# Nanobody candidates against ComA operon protein 2

The target was ComA operon protein 2 from Bacteria, with this sequence: MTHLLETFEMSIDHQEDGLVVISMPVTDKVKQPFGYLHGGASIALGETACSLGSANLIDTTKFIPLGLEMNANHIHSAKDGRVTATAEIIHQGKSTHVWDIKIKNDKEQLITVMRGTVAIKPLK

The binder was a nanobody, numbered sequentially along the chain shown, and the first incumbent was: QVQLVESGGGLVQAEGSLRLSCLVSGDIDDFPILGWYRQAPGKQREFVARINWSGRTRYADSVRGRFTISKDNSKKTLYLQMGSLQPEDTAVYYCRLISSRSYWGQGTQVTVSS

A model of the two together, with the target as the first chain:
């Protein structure tokens, strides 16, 4: 089974408590019809970052992290190279985690700013 | 091009204090994450402390309460104030800037004698 991380060629570049860095190439698979990086693909990268970050902070034998809300503002476009999401946790609650996310290109230009809320739900 | 230069390392007696500095130069983005990491002989590099773009800090459990990370944006300098130093704090300390890629300094040696 192929999952979104493989399809988008996402690479987990760094992880530590409350911080995830994940990147992907701007391939044709993640472009919108005019040839620019699709804003939704950027959001998928950011959601992957904070979902992974939340999974690393909880006991996944008892809980599952689920994306609850993602808010994004797209600042600059991208047509090639790589984009990198850096997600850092703002609030680690019992049932919700809130993350700050910045997505940048290879030139350190800001592509997207996000805030993500991840629900922490009991398994079953 | 981003460059990081650490200073302030040295030899100190147990229970002593040191302040490390890291001068950050080059074209730095507006929202850097900065951190300190250390590597003792024969061990993997480990996280010490991190400060994010909003000034929020996180610390490794082994240094919480003894070390304080801070930054001075006008001087483009990251600091690590280390107190109550113990021999197990002996390591090469590295400054790191985390963005679309990681930038590392060359390290500064801290040696704590008993």

Every structure and every change in binding described here was computed; none was measured in an experiment.

## 1. R56K/R58Q

This candidate changed two CDR2 arginines of the binder. In the incumbent, R56 packed against the target's I90 and formed a salt bridge with D100, while R58 hydrogen-bonded to the backbone of D17. R56K kept the positive charge on a different side chain; R58Q removed a charge but left a polar group.

The pair was predicted to weaken binding greatly, so the incumbent stayed. Neither new side chain could be placed with confidence, so its contacts cannot be read. Glutamine's lack of charge may have mattered beside acidic D17, but the two changes came together and neither can be blamed alone.

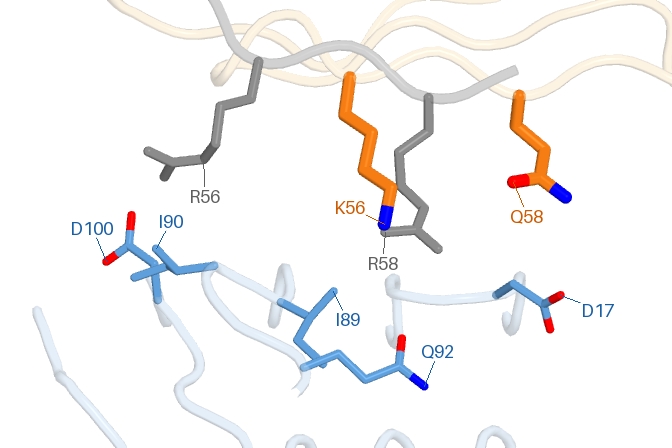
Close-up of R56K/R58Q, with the old side chains in gray, the new ones in orange and target residues D17, I89, I90, Q92 and D100 in blue. In every panel, a dashed line is a polar contact in that particular model; a bond that most other predictions lack is treated as absent in the text.

## 2. R50I/R96K

Two arginines changed again, this time in different loops. R50, in CDR2, formed salt bridges with the target's E16 and E88, hydrogen-bonded to the backbone of D17 and packed on L19. R96, in CDR3, packed on H14 and hydrogen-bonded to it.

Predicted binding was far weaker, and the incumbent was kept. The model gave no dependable placement for I50 or K96. Isoleucine has no charge to offer E16 and E88, which probably hurt, though the share owed to R96K is unknown.

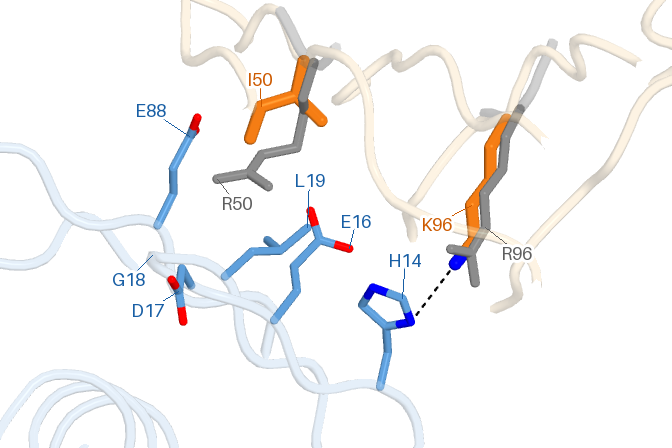
Close-up of R50I/R96K, with target residues H14, E16, D17, G18, L19 and E88 drawn.

## 3. R56Y

Here R56 changed alone, to tyrosine. As before, the arginine it replaced lay in CDR2, packed on the target's I90 and paired with D100.

The candidate was predicted to bind about as well as the incumbent, which was not replaced. Y56 still packed on I90 but lost the salt bridge. Elsewhere, F31 gained packing on L110, R96 a salt bridge with E16, and I98 packing on L19. An aromatic ring can cover a greasy residue such as I90, and that, with the gains elsewhere, may have offset the lost charge pair.

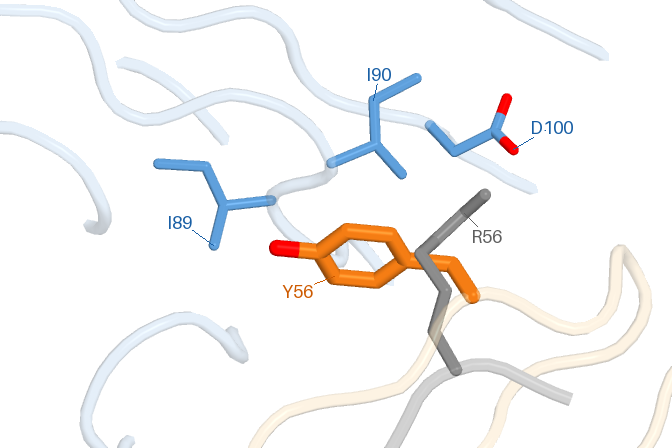
Close-up of R56Y, with target residues I89, I90 and D100 drawn.

## 4. R50K/Y103H

R50 was the residue bridging the target's E16 and E88, and R50K exchanged it for another positively charged side chain. The accompanying change, Y103H, fell in CDR3 at a residue with no steady contact with the target.

This was expected to reduce affinity by a large margin, and the incumbent carried on. Neither new residue had a reliable modelled position. Lysine keeps the charge but has fewer hydrogen-bonding groups than arginine, so it may not serve two acids and a backbone at once. Y103H could also have contributed.

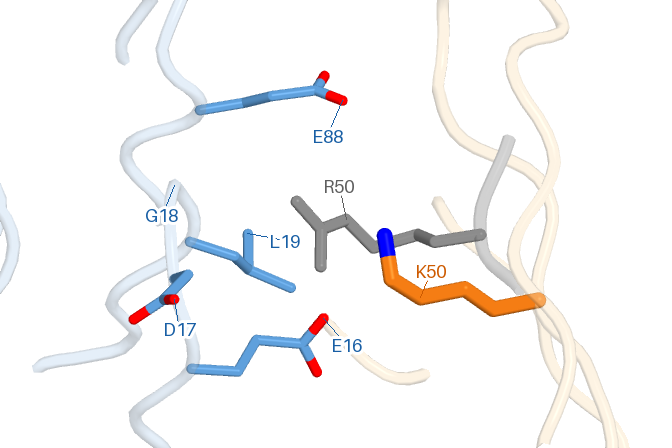
Close-up of R50K, with target residues E16, D17, G18, L19 and E88 drawn.

## 5. R50S/S99N

R50S put a short, uncharged side chain in place of the arginine that met E16, E88, L19 and the backbone of D17. S99N, in CDR3, altered a serine that hydrogen-bonded to the target's K104 and E108.

The result was a much poorer predicted binder, and the incumbent remained. Again, no trustworthy contacts could be assigned to the new residues. Serine is too small and too neutral to replace arginine's charge, a likely part of the loss; the effect of S99N cannot be separated from it.

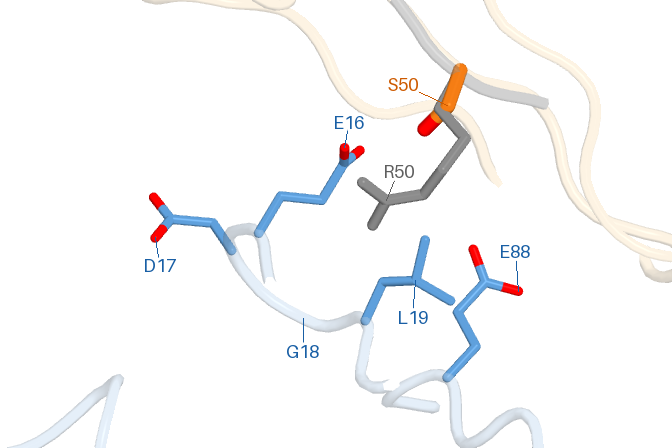
Close-up of R50S, laid onto the earlier design's pose, with target residues E16, D17, G18, L19 and E88 drawn.

## 6. R50H

This candidate changed R50 alone, to histidine, a smaller side chain that is mostly uncharged at neutral pH. At stake were the salt bridges with the target's E16 and E88, the hydrogen bond to the backbone of D17 and the packing on L19.

R50H was predicted to weaken binding severely, so the incumbent held. H50 had no confidently modelled placement. With no second change to share the blame, the loss belonged to this position, and it fits a need for a full positive charge between two acids.

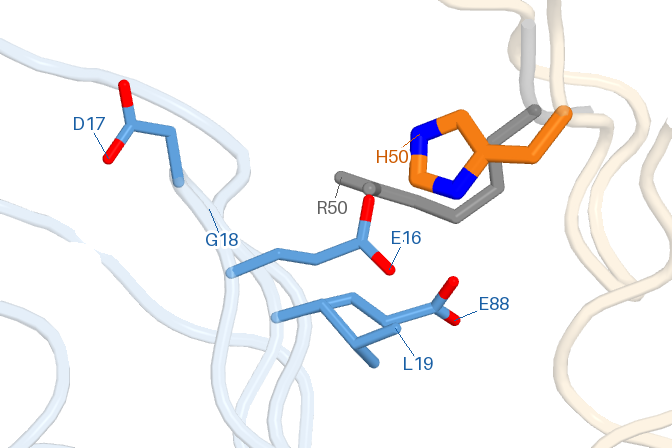
Close-up of R50H, with target residues E16, D17, G18, L19 and E88 drawn.

## 7. W53S

W53, in CDR2, packed on the target's D100 and K102. The change to serine removed a large aromatic surface and left a small polar side chain.

Predicted binding was about the same, and the incumbent was retained. S53 made no steady contact with the target. R58 gained a salt bridge with D17 and packing on I89, and R96 gained a salt bridge with E16, while S99 lost its hydrogen bond to K104. The new charge pairs may have made up for the missing tryptophan.

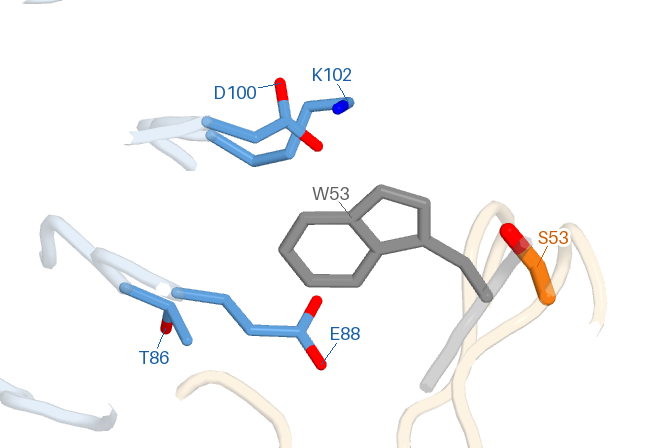
Close-up of W53S, with target residues T86, E88, D100 and K102 drawn.

## 8. F31N/S99F

This pair moved an aromatic ring out of CDR1 and put one into CDR3. F31 packed on the target's K102, and S99 hydrogen-bonded to K104 and E108.

Together, the changes made a poorer predicted binder, and the incumbent stayed. N31 had no steady contact, and F99 came only lightly against V21, T86 and K104. Phenylalanine's side chain cannot form the hydrogen bonds serine had made to two charged residues, which may explain part of the loss. The loss of F31 may explain another part.

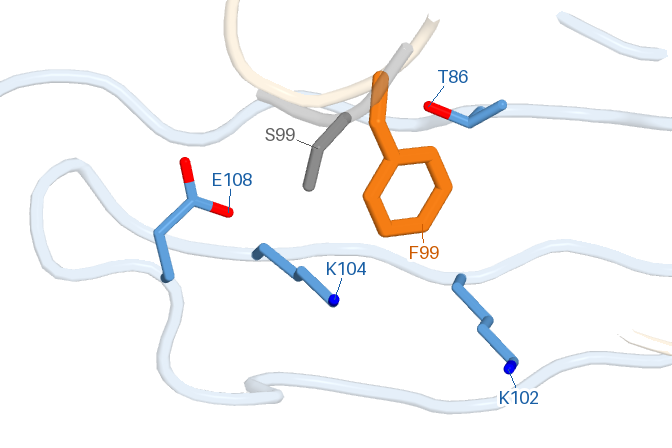
Close-up of S99F, with target residues T86, K102, K104 and E108 drawn.

## 9. R50H/R56V

R50H returned, now joined by R56V. Both residues sat in CDR2: R50 between the target's E16 and E88, and R56 against I90 with a salt bridge to D100. Valine offered a greasy surface without charge.

The candidate was expected to bind far more weakly than the incumbent, which was kept. Neither H50 nor V56 could be placed reliably. R50H alone had already brought a large predicted loss, so it could account for this one, leaving the effect of R56V unknown.

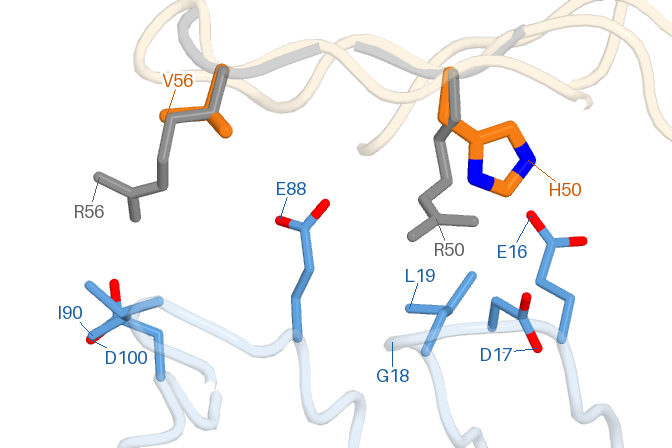
Close-up of R50H/R56V, laid onto the earlier design's pose, with target residues E16, D17, G18, L19, E88, I90 and D100 drawn.

## 10. R50W

At the same CDR2 position, R50W replaced the arginine with a large aromatic side chain. The contacts in question were again E16, E88, the backbone of D17 and L19 on the target.

Affinity was predicted to fall sharply, and the incumbent was not displaced. The contacts of W50 could not be read with confidence. Tryptophan is large enough to cover surface but carries no positive charge, so size did not appear to compensate for the lost pairing with acids.

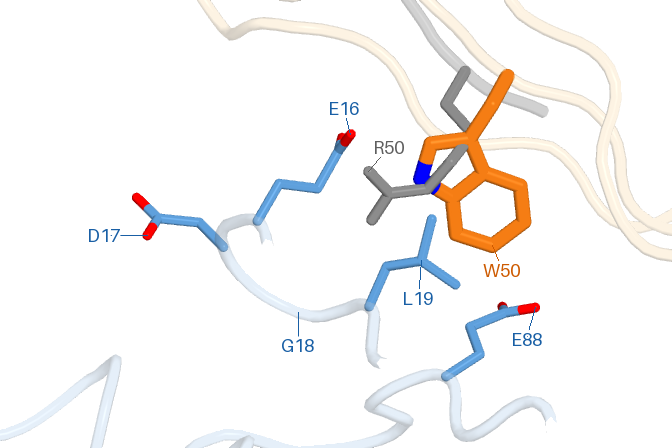
Close-up of R50W, with target residues E16, D17, G18, L19 and E88 drawn.

## 11. I28V/S100I

I28V was a small trim in CDR1, at a residue with no steady target contact. S100I, in CDR3, replaced a serine that hydrogen-bonded to the target's E108 with a larger, greasy side chain.

This candidate was predicted to strengthen binding and became the new incumbent, carrying both changes forward. V28 still had no steady contact, whereas I100 packed on T84, K104, D106 and E108. F31 also gained packing on L110, and R58 and R96 gained salt bridges with D17 and E16; S99 lost its hydrogen bond to K104. The wider packing of I100 is a plausible source of the gain, though I28V was not tested apart from it.

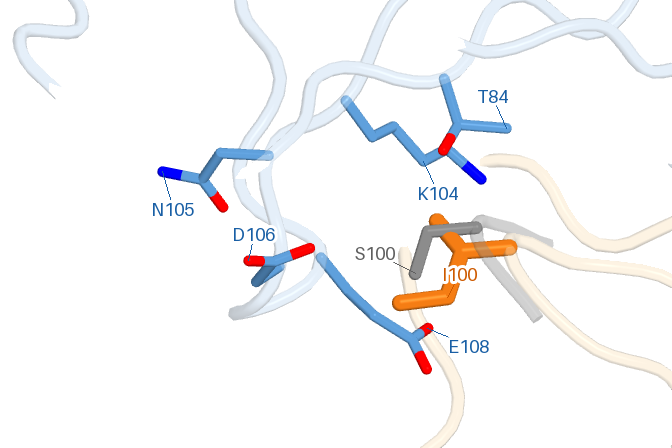
Close-up of S100I, with target residues T84, K104, N105, D106 and E108 drawn.

## 12. I100K

I100 now packed on the target's T84, K104, D106 and E108. I100K exchanged that greasy side chain for a long, positively charged one.

Predicted binding was weaker, and the incumbent remained. K100 packed on T84 and gained a salt bridge with D106, but the other packing was gone. R58 lost its salt bridge with D17 and S99 its hydrogen bond to E108. Placing a positive charge near K104 may have offset the benefit of pairing with D106.

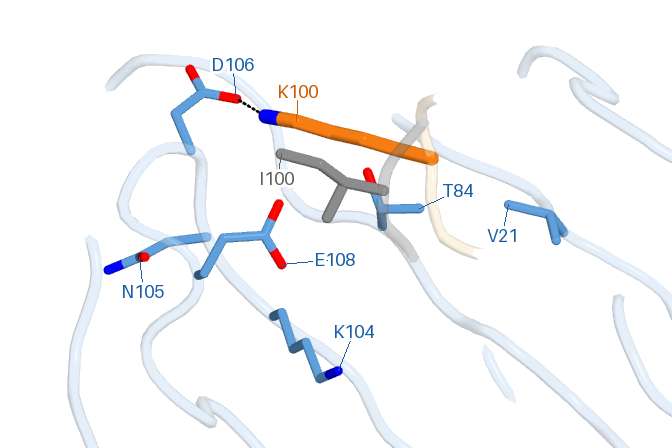
Close-up of I100K, with target residues V21, T84, K104, N105, D106 and E108 drawn.

## 13. T57I

T57, in CDR2, had no steady contact with the target. T57I replaced its small polar side chain with a greasy one.

The change was predicted to weaken binding, so the incumbent was kept. I57 touched nothing steadily either, and the only listed difference was that I98 no longer packed on L19. The contacts offer little explanation beyond that.

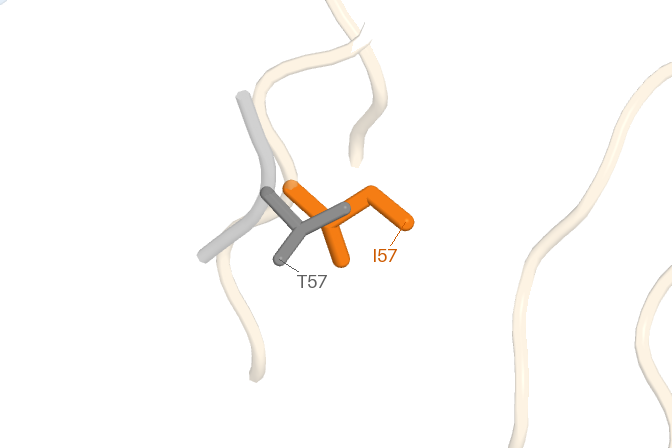
Close-up of T57I, where no target residue lies close enough to be drawn.

## 14. D29L

D29, in CDR1, formed a salt bridge with the target's K104 but also sat close to E108, which carries the same negative charge. D29L removed both the attraction and the repulsion.

This candidate was predicted to strengthen binding by a large margin and became the incumbent. L29 packed on E108. D30 gained a hydrogen bond from its backbone to K104, I33 gained packing on L19, and W53 gained packing on T86; R58 lost its salt bridge with D17, and I98 its packing on L19. Relief from the clash of like charges at E108 probably helped.

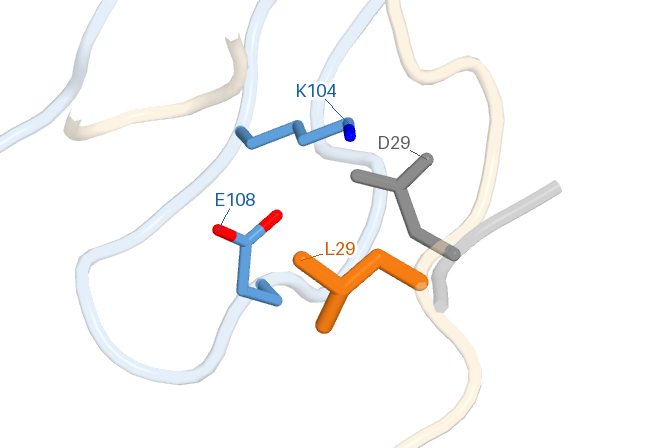
Close-up of D29L, with target residues K104 and E108 drawn.

## 15. R56Y/R96F

R56Y was tried again, now with R96F. In this incumbent, R56 packed on the target's I90, with no salt bridge to D100 listed, and R96 in CDR3 hydrogen-bonded to H14.

The pair was a poorer predicted binder, and the incumbent stayed. Y56 kept its packing on I90, F96 made only slight contact with E16, and I98 gained packing on H14. Phenylalanine's side chain cannot hydrogen-bond as arginine's does. As R56Y alone had been nearly neutral in an earlier design, suspicion falls on R96F, without proof.

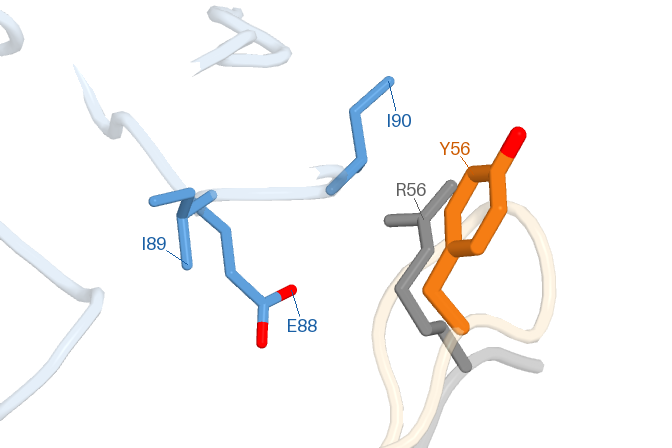
Close-up of R56Y, with target residues E88, I89 and I90 drawn.

## 16. F31W

F31, in CDR1, packed on the target's K102 and L110. F31W kept an aromatic side chain but made it larger.

It was expected to reduce affinity, and the incumbent was retained. W31 still packed on K102 but no longer on L110, and R50 lost a hydrogen bond to the backbone of G18. The bulkier ring may simply have fitted this spot less well.

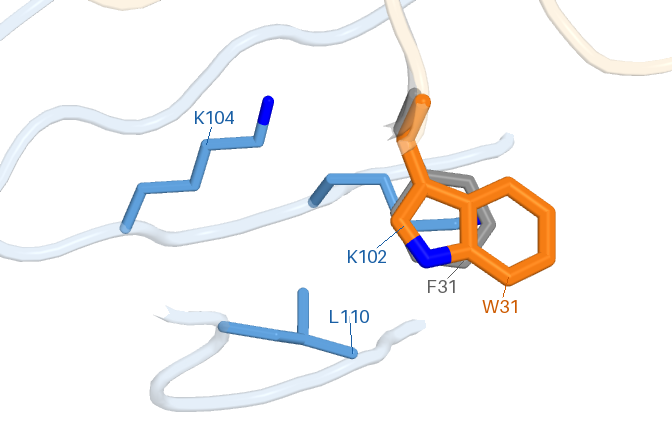
Close-up of F31W, with target residues K102, K104 and L110 drawn.

## 17. L29K

L29 packed on the target's E108. L29K put a positive charge at this CDR1 position, which had earlier held a negative one.

Binding was predicted to be weaker, and the incumbent was not replaced. K29 still packed on E108, but I33 lost its packing on L19 and E88, and W53 its packing on T86. Nearby target lysines, K104 among them, may have repelled the new charge and cancelled any attraction to E108.

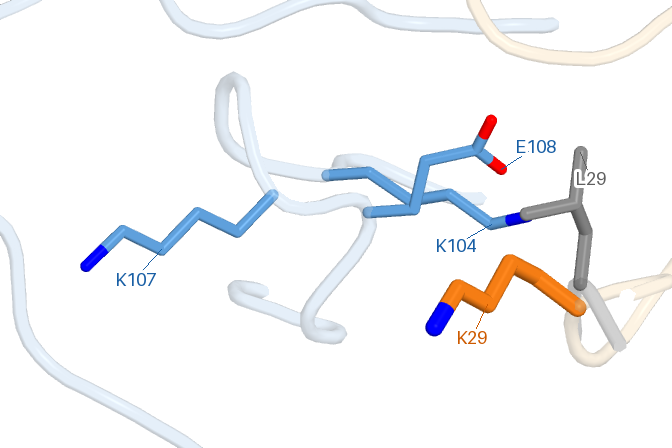
Close-up of L29K, with target residues K104, K107 and E108 drawn.

## The overall best

The best design overall was the candidate from trial 14, which carried I28V, S100I and D29L and was predicted to bind far more strongly than the starting nanobody: QVQLVESGGGLVQAEGSLRLSCLVSGDVLDFPILGWYRQAPGKQREFVARINWSGRTRYADSVRGRFTISKDNSKKTLYLQMGSLQPEDTAVYYCRLISIRSYWGQGTQVTVSS

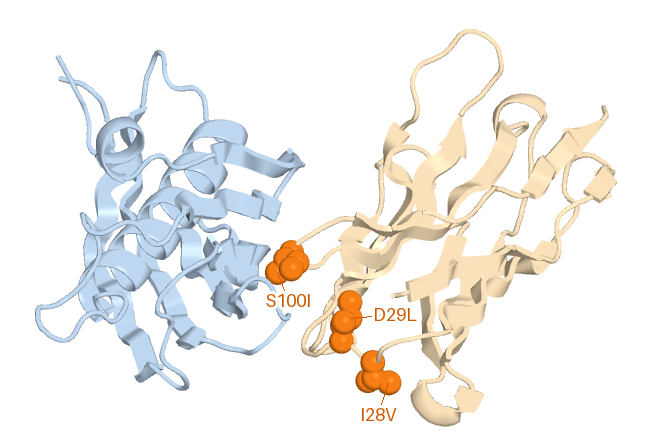
The whole final complex, with the target in pale blue, the binder in pale orange and the side chains that differ from the start as orange spheres.

## What this target wants from a binder

The predictions favor, above all, an arginine at binder position 50, where it meets the target's E16 and E88. Histidine and tryptophan each brought a large predicted loss on their own. Isoleucine, serine and lysine fared as badly, but only alongside other changes.

At position 29, beside K104 and E108, a neutral, greasy side chain is favored: leucine was predicted to be better than either aspartate or lysine. A charge of either sign is best avoided there, since the target offers both signs close by. At position 100, isoleucine's packing over T84, K104, D106 and E108 was preferred to lysine; its advantage over serine is likely but was seen only together with I28V.

Position 31 favors phenylalanine over the larger tryptophan, against K102 and L110. Keeping R96 near H14 and S99 near K104 and E108 is prudent, although their replacements were only tested in pairs. R58 deserves the same caution.

Other positions look more forgiving. In the starting design, R56 could become tyrosine and W53 could become serine with little predicted change. Position 57 shows the limit of reading contacts alone: isoleucine there was predicted to hurt, though neither it nor the original threonine steadily touched the target.